# Side-chain replacements in a minibinder against a DinB-like protein

The target was a DinB-like domain-containing protein from an unclassified Blastococcus.

Target sequence: MSSADLHRRIAPDANPIGWLAWHLLRVQDDHVAEVAGREQVWTAAGWAERFGLPFGPEETGYGFDAEQVAATRIPSPELLTGYAGAVHAQSAEFLRGITDADLDRVVDDRWDPPVTLWVRLVSVIGDDFQHLGQIGYLRGLLP

Starting minibinder: FAFLMEKSEELKQVKPSGPEVKKFLLDAYYYTSRVLISLLEQDDDAFRKYFSKLTKAVVDYLEYANSQ

Here is the predicted structure of the unmutated complex.
């Protein structure tokens, strides 16, 4: 997939494949690291520096407007696939260590009902499914 | 993906218990990662393979959980 393919916008406010993939991975990295009590790989393994994006390392893309999305310029598709592998590796390591009791623990009480670990982990995958569907749709539109 | 998004909402309602839950989470996270990579690499065979495995993992766990 070319750099042009990653940044192609089908409309002025449409999210391109590169942003969607980055956002998907940033959300998973951020949310799994939080519940694991670990530093996310984005910062701990130097991915933020390698991507070189023009905003702070804490940004996940949530709430980005069209200008911020346009500013999210992915240097190469290999960075995305490399980051995907690193995010999965940390997620899998965490998942191997969890117990049934862990899944019932509240990890976010700012919501009603409070979010348990199980609900958080399923929510991460559900958000992944949404963004993967958008990526798949856009892939079908490429020449 | 609409089907999978619907099933993810059903998963939130199921009580997570038993030996199958960890296998499900590991499989779901792995196959989701492979689906993303297959889309980025434009590998249609890998996409069909891992999308099918992902769908099966979700459906199988919901059937297991609903039988408890």
């Amino acid at each position: 997939m070319s750099s042009a393919d990653l940044h192609r916008r089908i409309a002025p406010d449409a999210n391109p494949i590169g942003w969607l993939a980055w956002h998907l991975l940033r959300v998973q990295d951020d949310h799994v690291a939080e519940v694991a009590g670990r530093e996310q790989v984005w910062t701990a393994a130097g991915w933020a520096e390698r991507f070189g994006l023009p905003f702070g390392p804490e940004e996940t893309g949530y709430g980005f407007d069209a200008e911020q999305v346009a500013a999210t310029r992915i240097p190469s598709p290999e960075l995305l696939t490399g980051y995907a592998g690193a995010v999965h590796a940390q997620s899998a390591e965490f998942l191997r260590g969890i117990t049934d009791a862990d899944l019932d623990r509240v990890v976010d009480d700012r919501w009603d009902p409070p979010v348990t670990l199980w609900v958080r982990l399923v929510s991460v995958i559900g958000d992944d499914f949404q963004h993967l569907g958008q990526i798949g749709y856009l892939r079908g539109l490429l020449p | 993906f609409a089907f999978l998004m619907e099933k993810s909402e059903e998963l939130k309602q199921v009580k997570p218990s038993g030996p199958e839950v960890k296998k499900f989470l590991l499989d779901a996270y792995y196959y989701t990662s492979r689906v993303l990579i297959s889309l980025l690499e434009q590998d249609d065979d890998a996409f069909r393979k891992y999308f099918s495995k992902l769908t099966k993992a979700v459906v199988d766990y919901l059937e297991y959980a609903n039988s408890q």

Every structure and outcome here was a computational prediction, not a laboratory measurement.

1. We began with K22R, S33N and Q42E in the starting design, our initial reference. On the target, the binder's Lys22 had hydrogen-bonded to the backbones of Arg96 and Ile98, its Ser33 had touched His88, and its Gln42 had met Met1 and Arg139. With these replacements, predicted binding appeared unaffected, so the reference stood. Arg22 kept the bond to target Ile98 but not Arg96, Asn33 bonded to the backbone of target Ala84, and Glu42 sat near the target's similarly charged Asp5. Gains and losses may have cancelled.

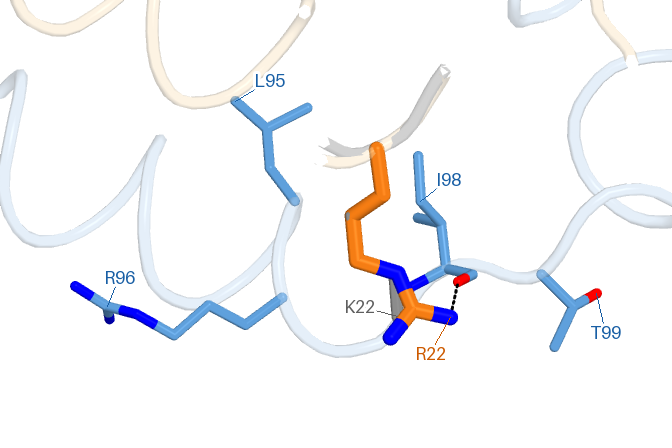
K22R beside target Arg96 and Ile98, with the old side chain gray, the new one orange and target residues blue. These views use one predicted model apiece and draw its polar contacts as dashes; the text follows the consensus of the predictions, so the two can differ.

2. Next came A28V, L39F and L40M. Ala28 had grazed target Ile125, Leu39 had rested on target Ile135 and Gly136, and Leu40 on target Ala21, Leu80 and Thr81. The prediction classed this mutant as affinity-enhancing, and it became the reference. Val28 still made little contact, but Phe39 added target Leu132 and Arg139, and Met40 added target Met1, including a hydrogen bond between backbones. Broader nonpolar coverage probably helped, though no replacement was tested alone.

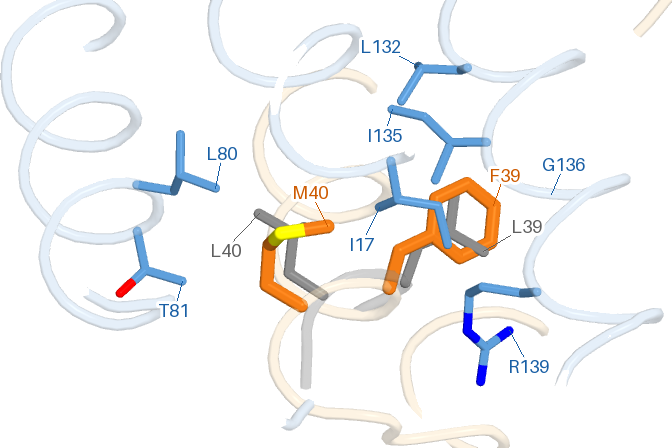
L39F and L40M among target Leu80, Thr81, Leu132, Ile135 and Arg139.

3. This mutant combined K12V, Y30N and F39Q. Lys12 had touched target Val119 and Val122 and hydrogen-bonded to Ser123; Tyr30 had met target His88; Phe39 had covered target Leu132, Ile135, Gly136 and Arg139. It was a weaker predicted hit than the reference and was dropped. Val12 lost target Ser123, Asn30 stayed against target His88, and Gln39 bonded to the backbone of target Leu132. That bond perhaps could not repay the loss of an aromatic ring, although the other replacements may have contributed.

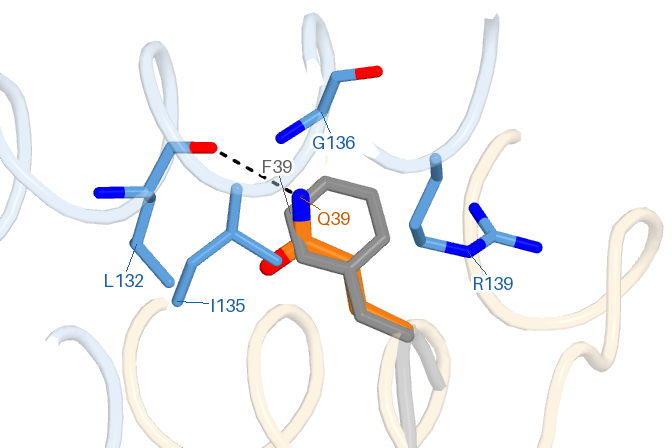
F39Q beside target Leu132, Ile135, Gly136 and Arg139.

4. Then came K12Y, M40I and V58M. Lys12 had contacted target Val119, Val122 and Ser123, and Met40 target Met1, Ala21, Leu80 and Thr81, while Val58 had no consistent partner. In the presence of these replacements, modelled binding appeared enhanced, and all were carried forward. Tyr12 kept the valines and bonded to the backbone of target Ser123, Ile40 settled against target Pro77 and Thr81, and Met58 reached target Phe129. Further burial of that ring was one plausible contribution.

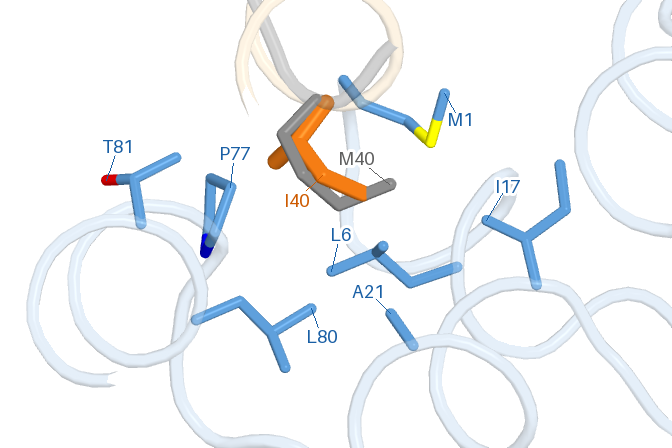
M40I among target Met1, Ala21, Pro77, Leu80 and Thr81.

5. Y12F, V21F and L54I were tried together. Tyr12 had lain along target Val119, Val122 and Ser123, Val21 against target Leu103 and Trp118, and Leu54 against target Phe129. The computed classification was affinity-neutral, leaving the reference in place. Phe12 and Ile54 kept those neighbours, and Phe21 added target Val122, but binder Leu11 let go of target Trp118. The larger side chain at 21 may simply have traded contacts.

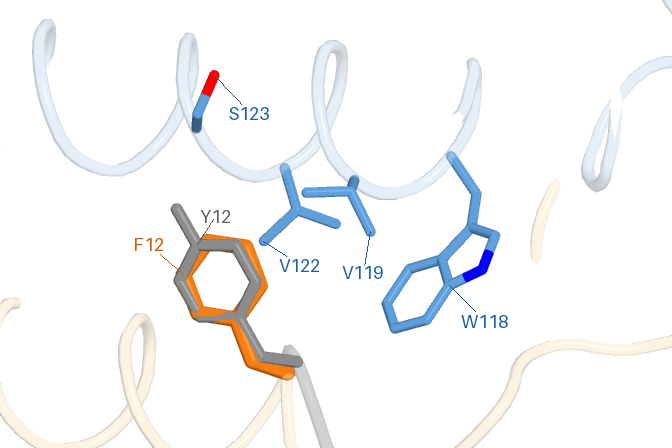
Y12F near target Val119, Val122 and Ser123.

6. F1M changed the binder's first residue, which had touched target Phe129, Leu132 and Gly133. This binder was a stronger predicted hit than the reference and took its place. The methionine touched the same residues, so contacts did not explain the gain. Its flexible chain possibly fitted that surface more comfortably than a rigid ring.

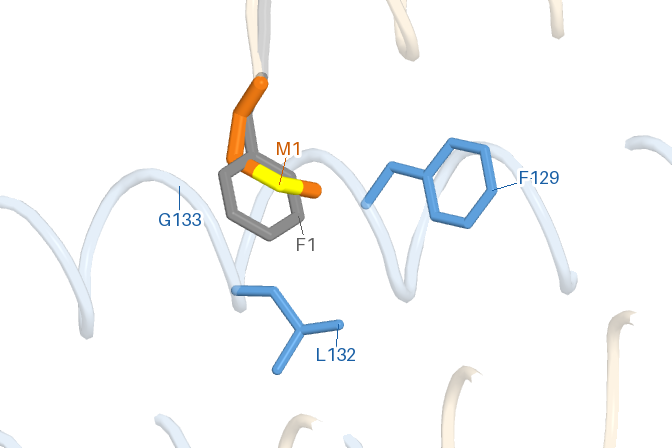
F1M against target Phe129, Leu132 and Gly133.

7. The next mutant carried L11Q, P16Q and Y29L. Leu11 had touched target Trp118 and Val122, and the loop residue Pro16 target Leu103 and Trp118. Tyr29 had sat among target Gln28, Leu95, Val124 and Ile125, hydrogen-bonding to the Leu121 backbone. With these replacements, predicted binding appeared diminished, and none was kept. Gln11 disengaged, Gln16 only brushed target Leu103, and Leu29 retained just target Ile125. Uncovering the tryptophan, removing the tyrosine's reach and hydroxyl, or both could have been responsible.

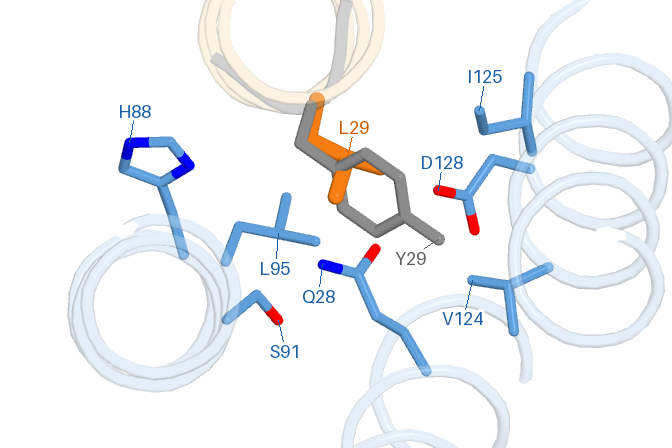
Y29L among target Gln28, Leu95, Val124 and Ile125.

8. L26S replaced a second-helix leucine that had leaned on target Ala92, Leu95 and Arg96. The mutant was predicted to be affinity-neutral, and the reference stayed. Ser26 kept only a glancing contact with target Leu95, which suggested that the leucine's contacts had been worth little.

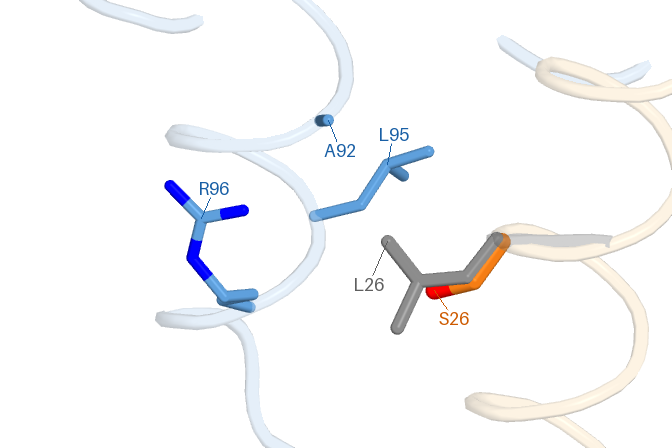
L26S beside target Ala92, Leu95 and Arg96.

9. L54W altered the third helix, where Leu54 had touched target Phe129. The binder was a weaker hit than the reference in the prediction and was set aside. Trp54 still met that ring and binder Phe51 joined it, but binder Ser8 and Met58 lost it, and binder Met1 left target Leu132. The bulky indole probably disturbed an already well-filled cluster.

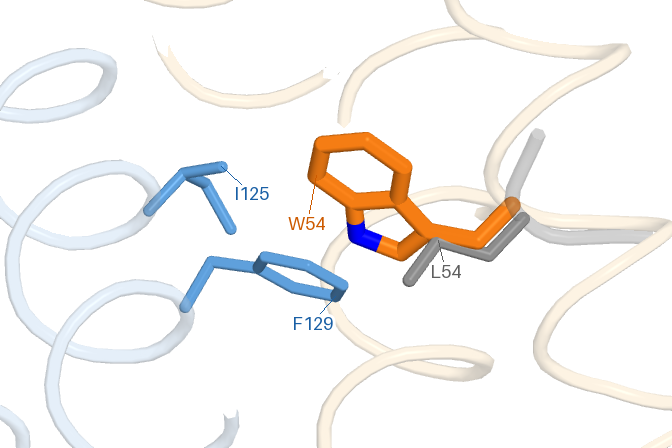
L54W near target Ile125 and Phe129.

10. L54F replaced the same leucine against target Phe129. In its presence, computed binding appeared diminished, so leucine remained. Phe54 reached target Ile125 as well, yet binder Ser8 again lost target Phe129, and binder Met1 again lost target Leu132. Since isoleucine had been tolerated in mutant 5, this position seemed to suit a medium aliphatic side chain better than a ring.

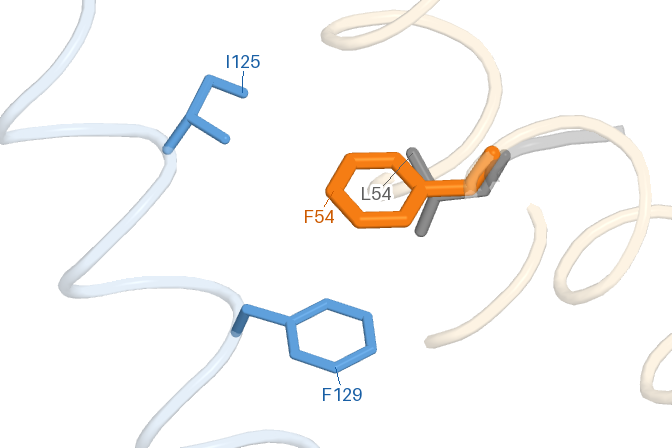
L54F near target Ile125 and Phe129.

11. T32W changed a second-helix threonine that had rested on target Asp128. The modelled classification was affinity-reducing, and the threonine stayed. Trp32 hydrogen-bonded to that aspartate and also reached target Leu24, Phe129 and Leu132, but binder Val35 and Phe39 lost their hold on target Leu132. The large ring apparently made its contacts at its neighbours' expense.

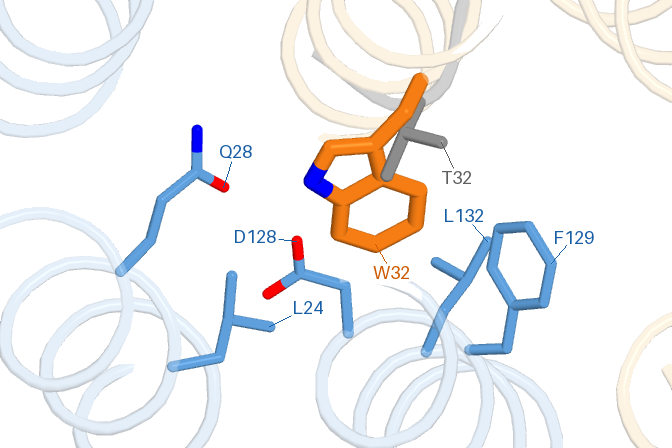
T32W among target Leu24, Asp128, Phe129 and Leu132.

12. L4V, P16V and E41L followed. Leu4 had touched target Phe129, Pro16 had touched target Leu103 and Trp118, and Glu41 had skimmed target Thr81. This binder was predicted to be a weaker hit than the reference and was not kept. Val4 and Leu41 contacted the same partners, whereas Val16 came away and binder Leu11 lost target Trp118. Binder Lys15 took over the proline's partners and formed a salt bridge with target Asp104. The loop may have rearranged unfavorably without proline's rigidity, though that replacement was not isolated.

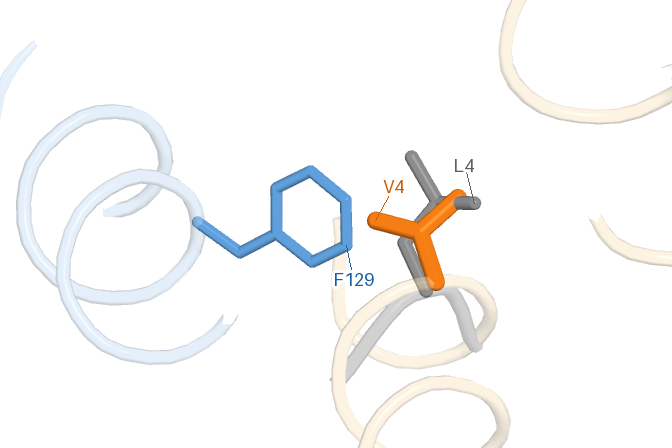
L4V beside target Phe129.

13. Another mutant combined Y12S, P16V and I37T. Tyr12 had covered target Val119 and Val122, Pro16 target Leu103 and Trp118, and Ile37 target Thr81 and Ala84. With these replacements, modelled binding appeared diminished, and the reference held. Ser12 made only faint contacts, Val16 had no lasting partner, and Thr37 lost target Ala84. Each site gave up nonpolar contact, so the cost may have been shared.

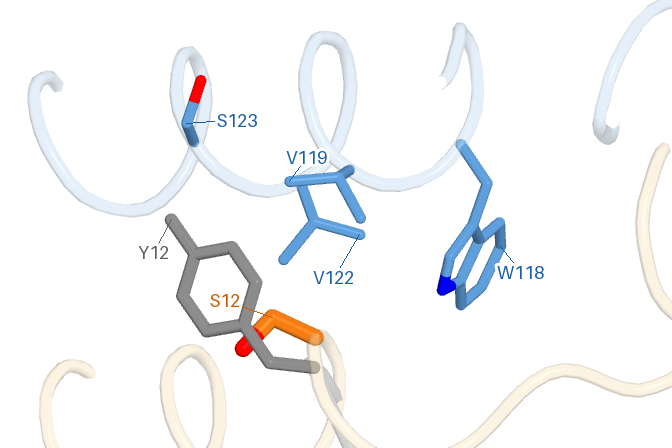
Y12S near target Trp118, Val119 and Val122.

14. P16I, L26V and V28F came together. Pro16 had lain against target Leu103 and Trp118, Leu26 against target Ala92, Leu95 and Arg96, and Val28 against target Ile125. The prediction classed the mutant as strongly affinity-reducing, and it was discarded. Ile16 disengaged, Val26 kept only target Leu95, and Phe28 gained no partner. Binder Lys15 moved in again, while binder Leu11 and Phe24 lost target Trp118. Because serine had been tolerated at 26, loop rearrangement, perhaps compounded by crowding at 28, seemed the likelier cause.

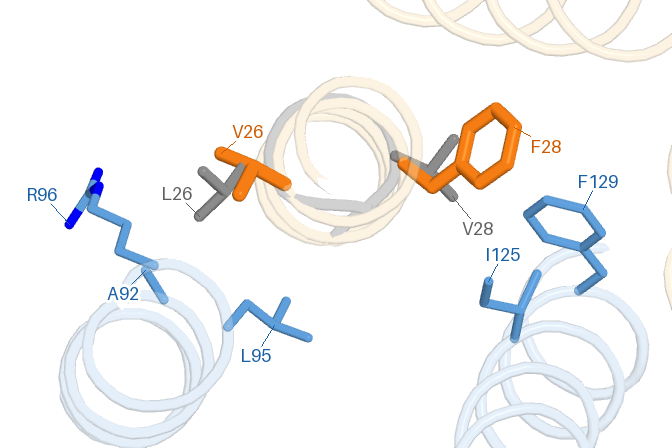
L26V and V28F with target Ala92, Leu95, Arg96 and Ile125.

15. M5S shortened a first-helix methionine that had contacted target Phe129 and Gln130. The predicted hit was comparable to the reference, which was retained. Ser5 scarcely reached either residue; presumably the other side chains around that ring sufficed.

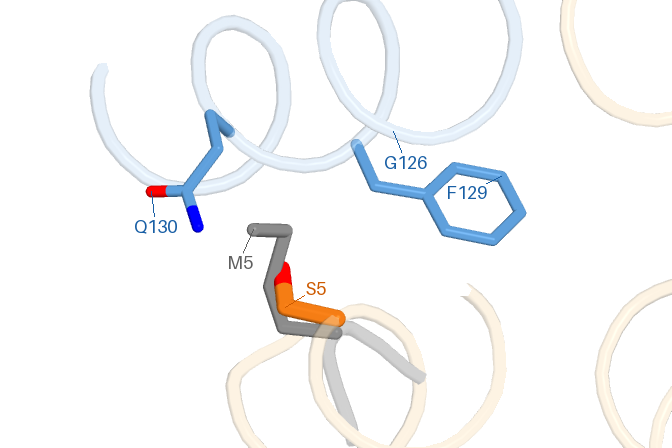
M5S beside target Phe129 and Gln130.

16. This mutant carried K22V, Y30N and M58F. Lys22 had bonded to the backbones of target Arg96 and Ile98, Tyr30 had touched target His88, and Met58 target Phe129. In their presence, predicted binding appeared unaffected, and the replacements were not adopted. Val22 lost the hydrogen bonds but lay against target Ile98 and Thr99, while Asn30 and Phe58 kept their predecessors' partners. These positions seemed tolerant, which hinted that Y30N had not been the main problem in mutant 3.

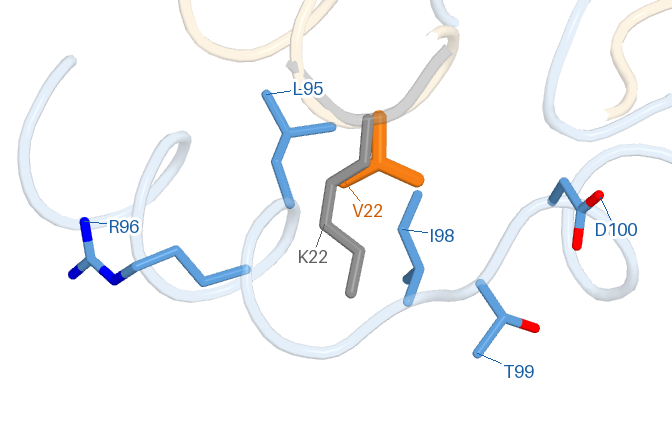
K22V near target Arg96, Ile98 and Thr99.

The best design overall was mutant 6, which differed from the start by F1M, K12Y, A28V, L39F, L40I and V58M. Its predicted binding was far better than the starting design's, and its interface was modelled with confidence.

Final sequence: MAFLMEKSEELYQVKPSGPEVKKFLLDVYYYTSRVLISFIEQDDDAFRKYFSKLTKAMVDYLEYANSQ

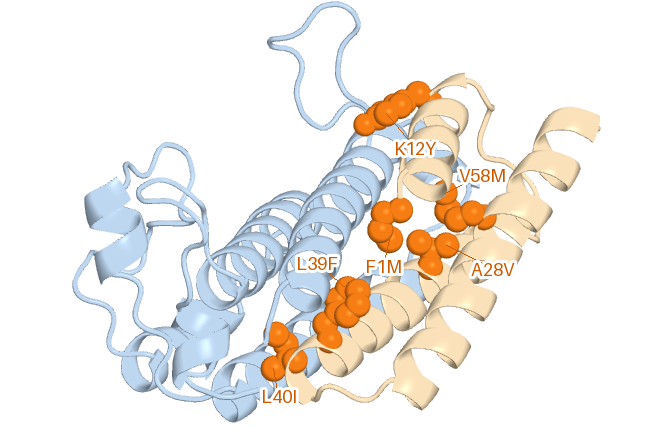
The whole final complex, with the target pale blue, the binder pale orange and the side chains that differ from the start as orange spheres.

So what did this target want? The predictions favored nonpolar side chains sized to fit together. Around target Phe129, that meant methionine at binder position 1, the only gain traced to a single replacement, a medium aliphatic residue at 54, and methionine or phenylalanine at 58. Around target Trp118 and Val122, they favored binder Leu11, an aromatic residue at 12, and Pro16; every mutant lacking that proline fared worse, although each carried other replacements.

Along the binder's second helix, the favored set was a small Val28, Tyr29 bonding to the target backbone, a compact Thr32, Phe39 over target Leu132 and Ile135, and a nonpolar Ile40, mostly on evidence from combined replacements. Binder positions 5 and 26 accepted serine, and 22 and 30 also seemed permissive. The predictions argued against aromatic bulk at 54, tryptophan at 32, and combinations that stripped nonpolar cover from target Trp118 and its surroundings. Extra contacts were no guarantee of better predicted binding when neighbouring side chains lost theirs.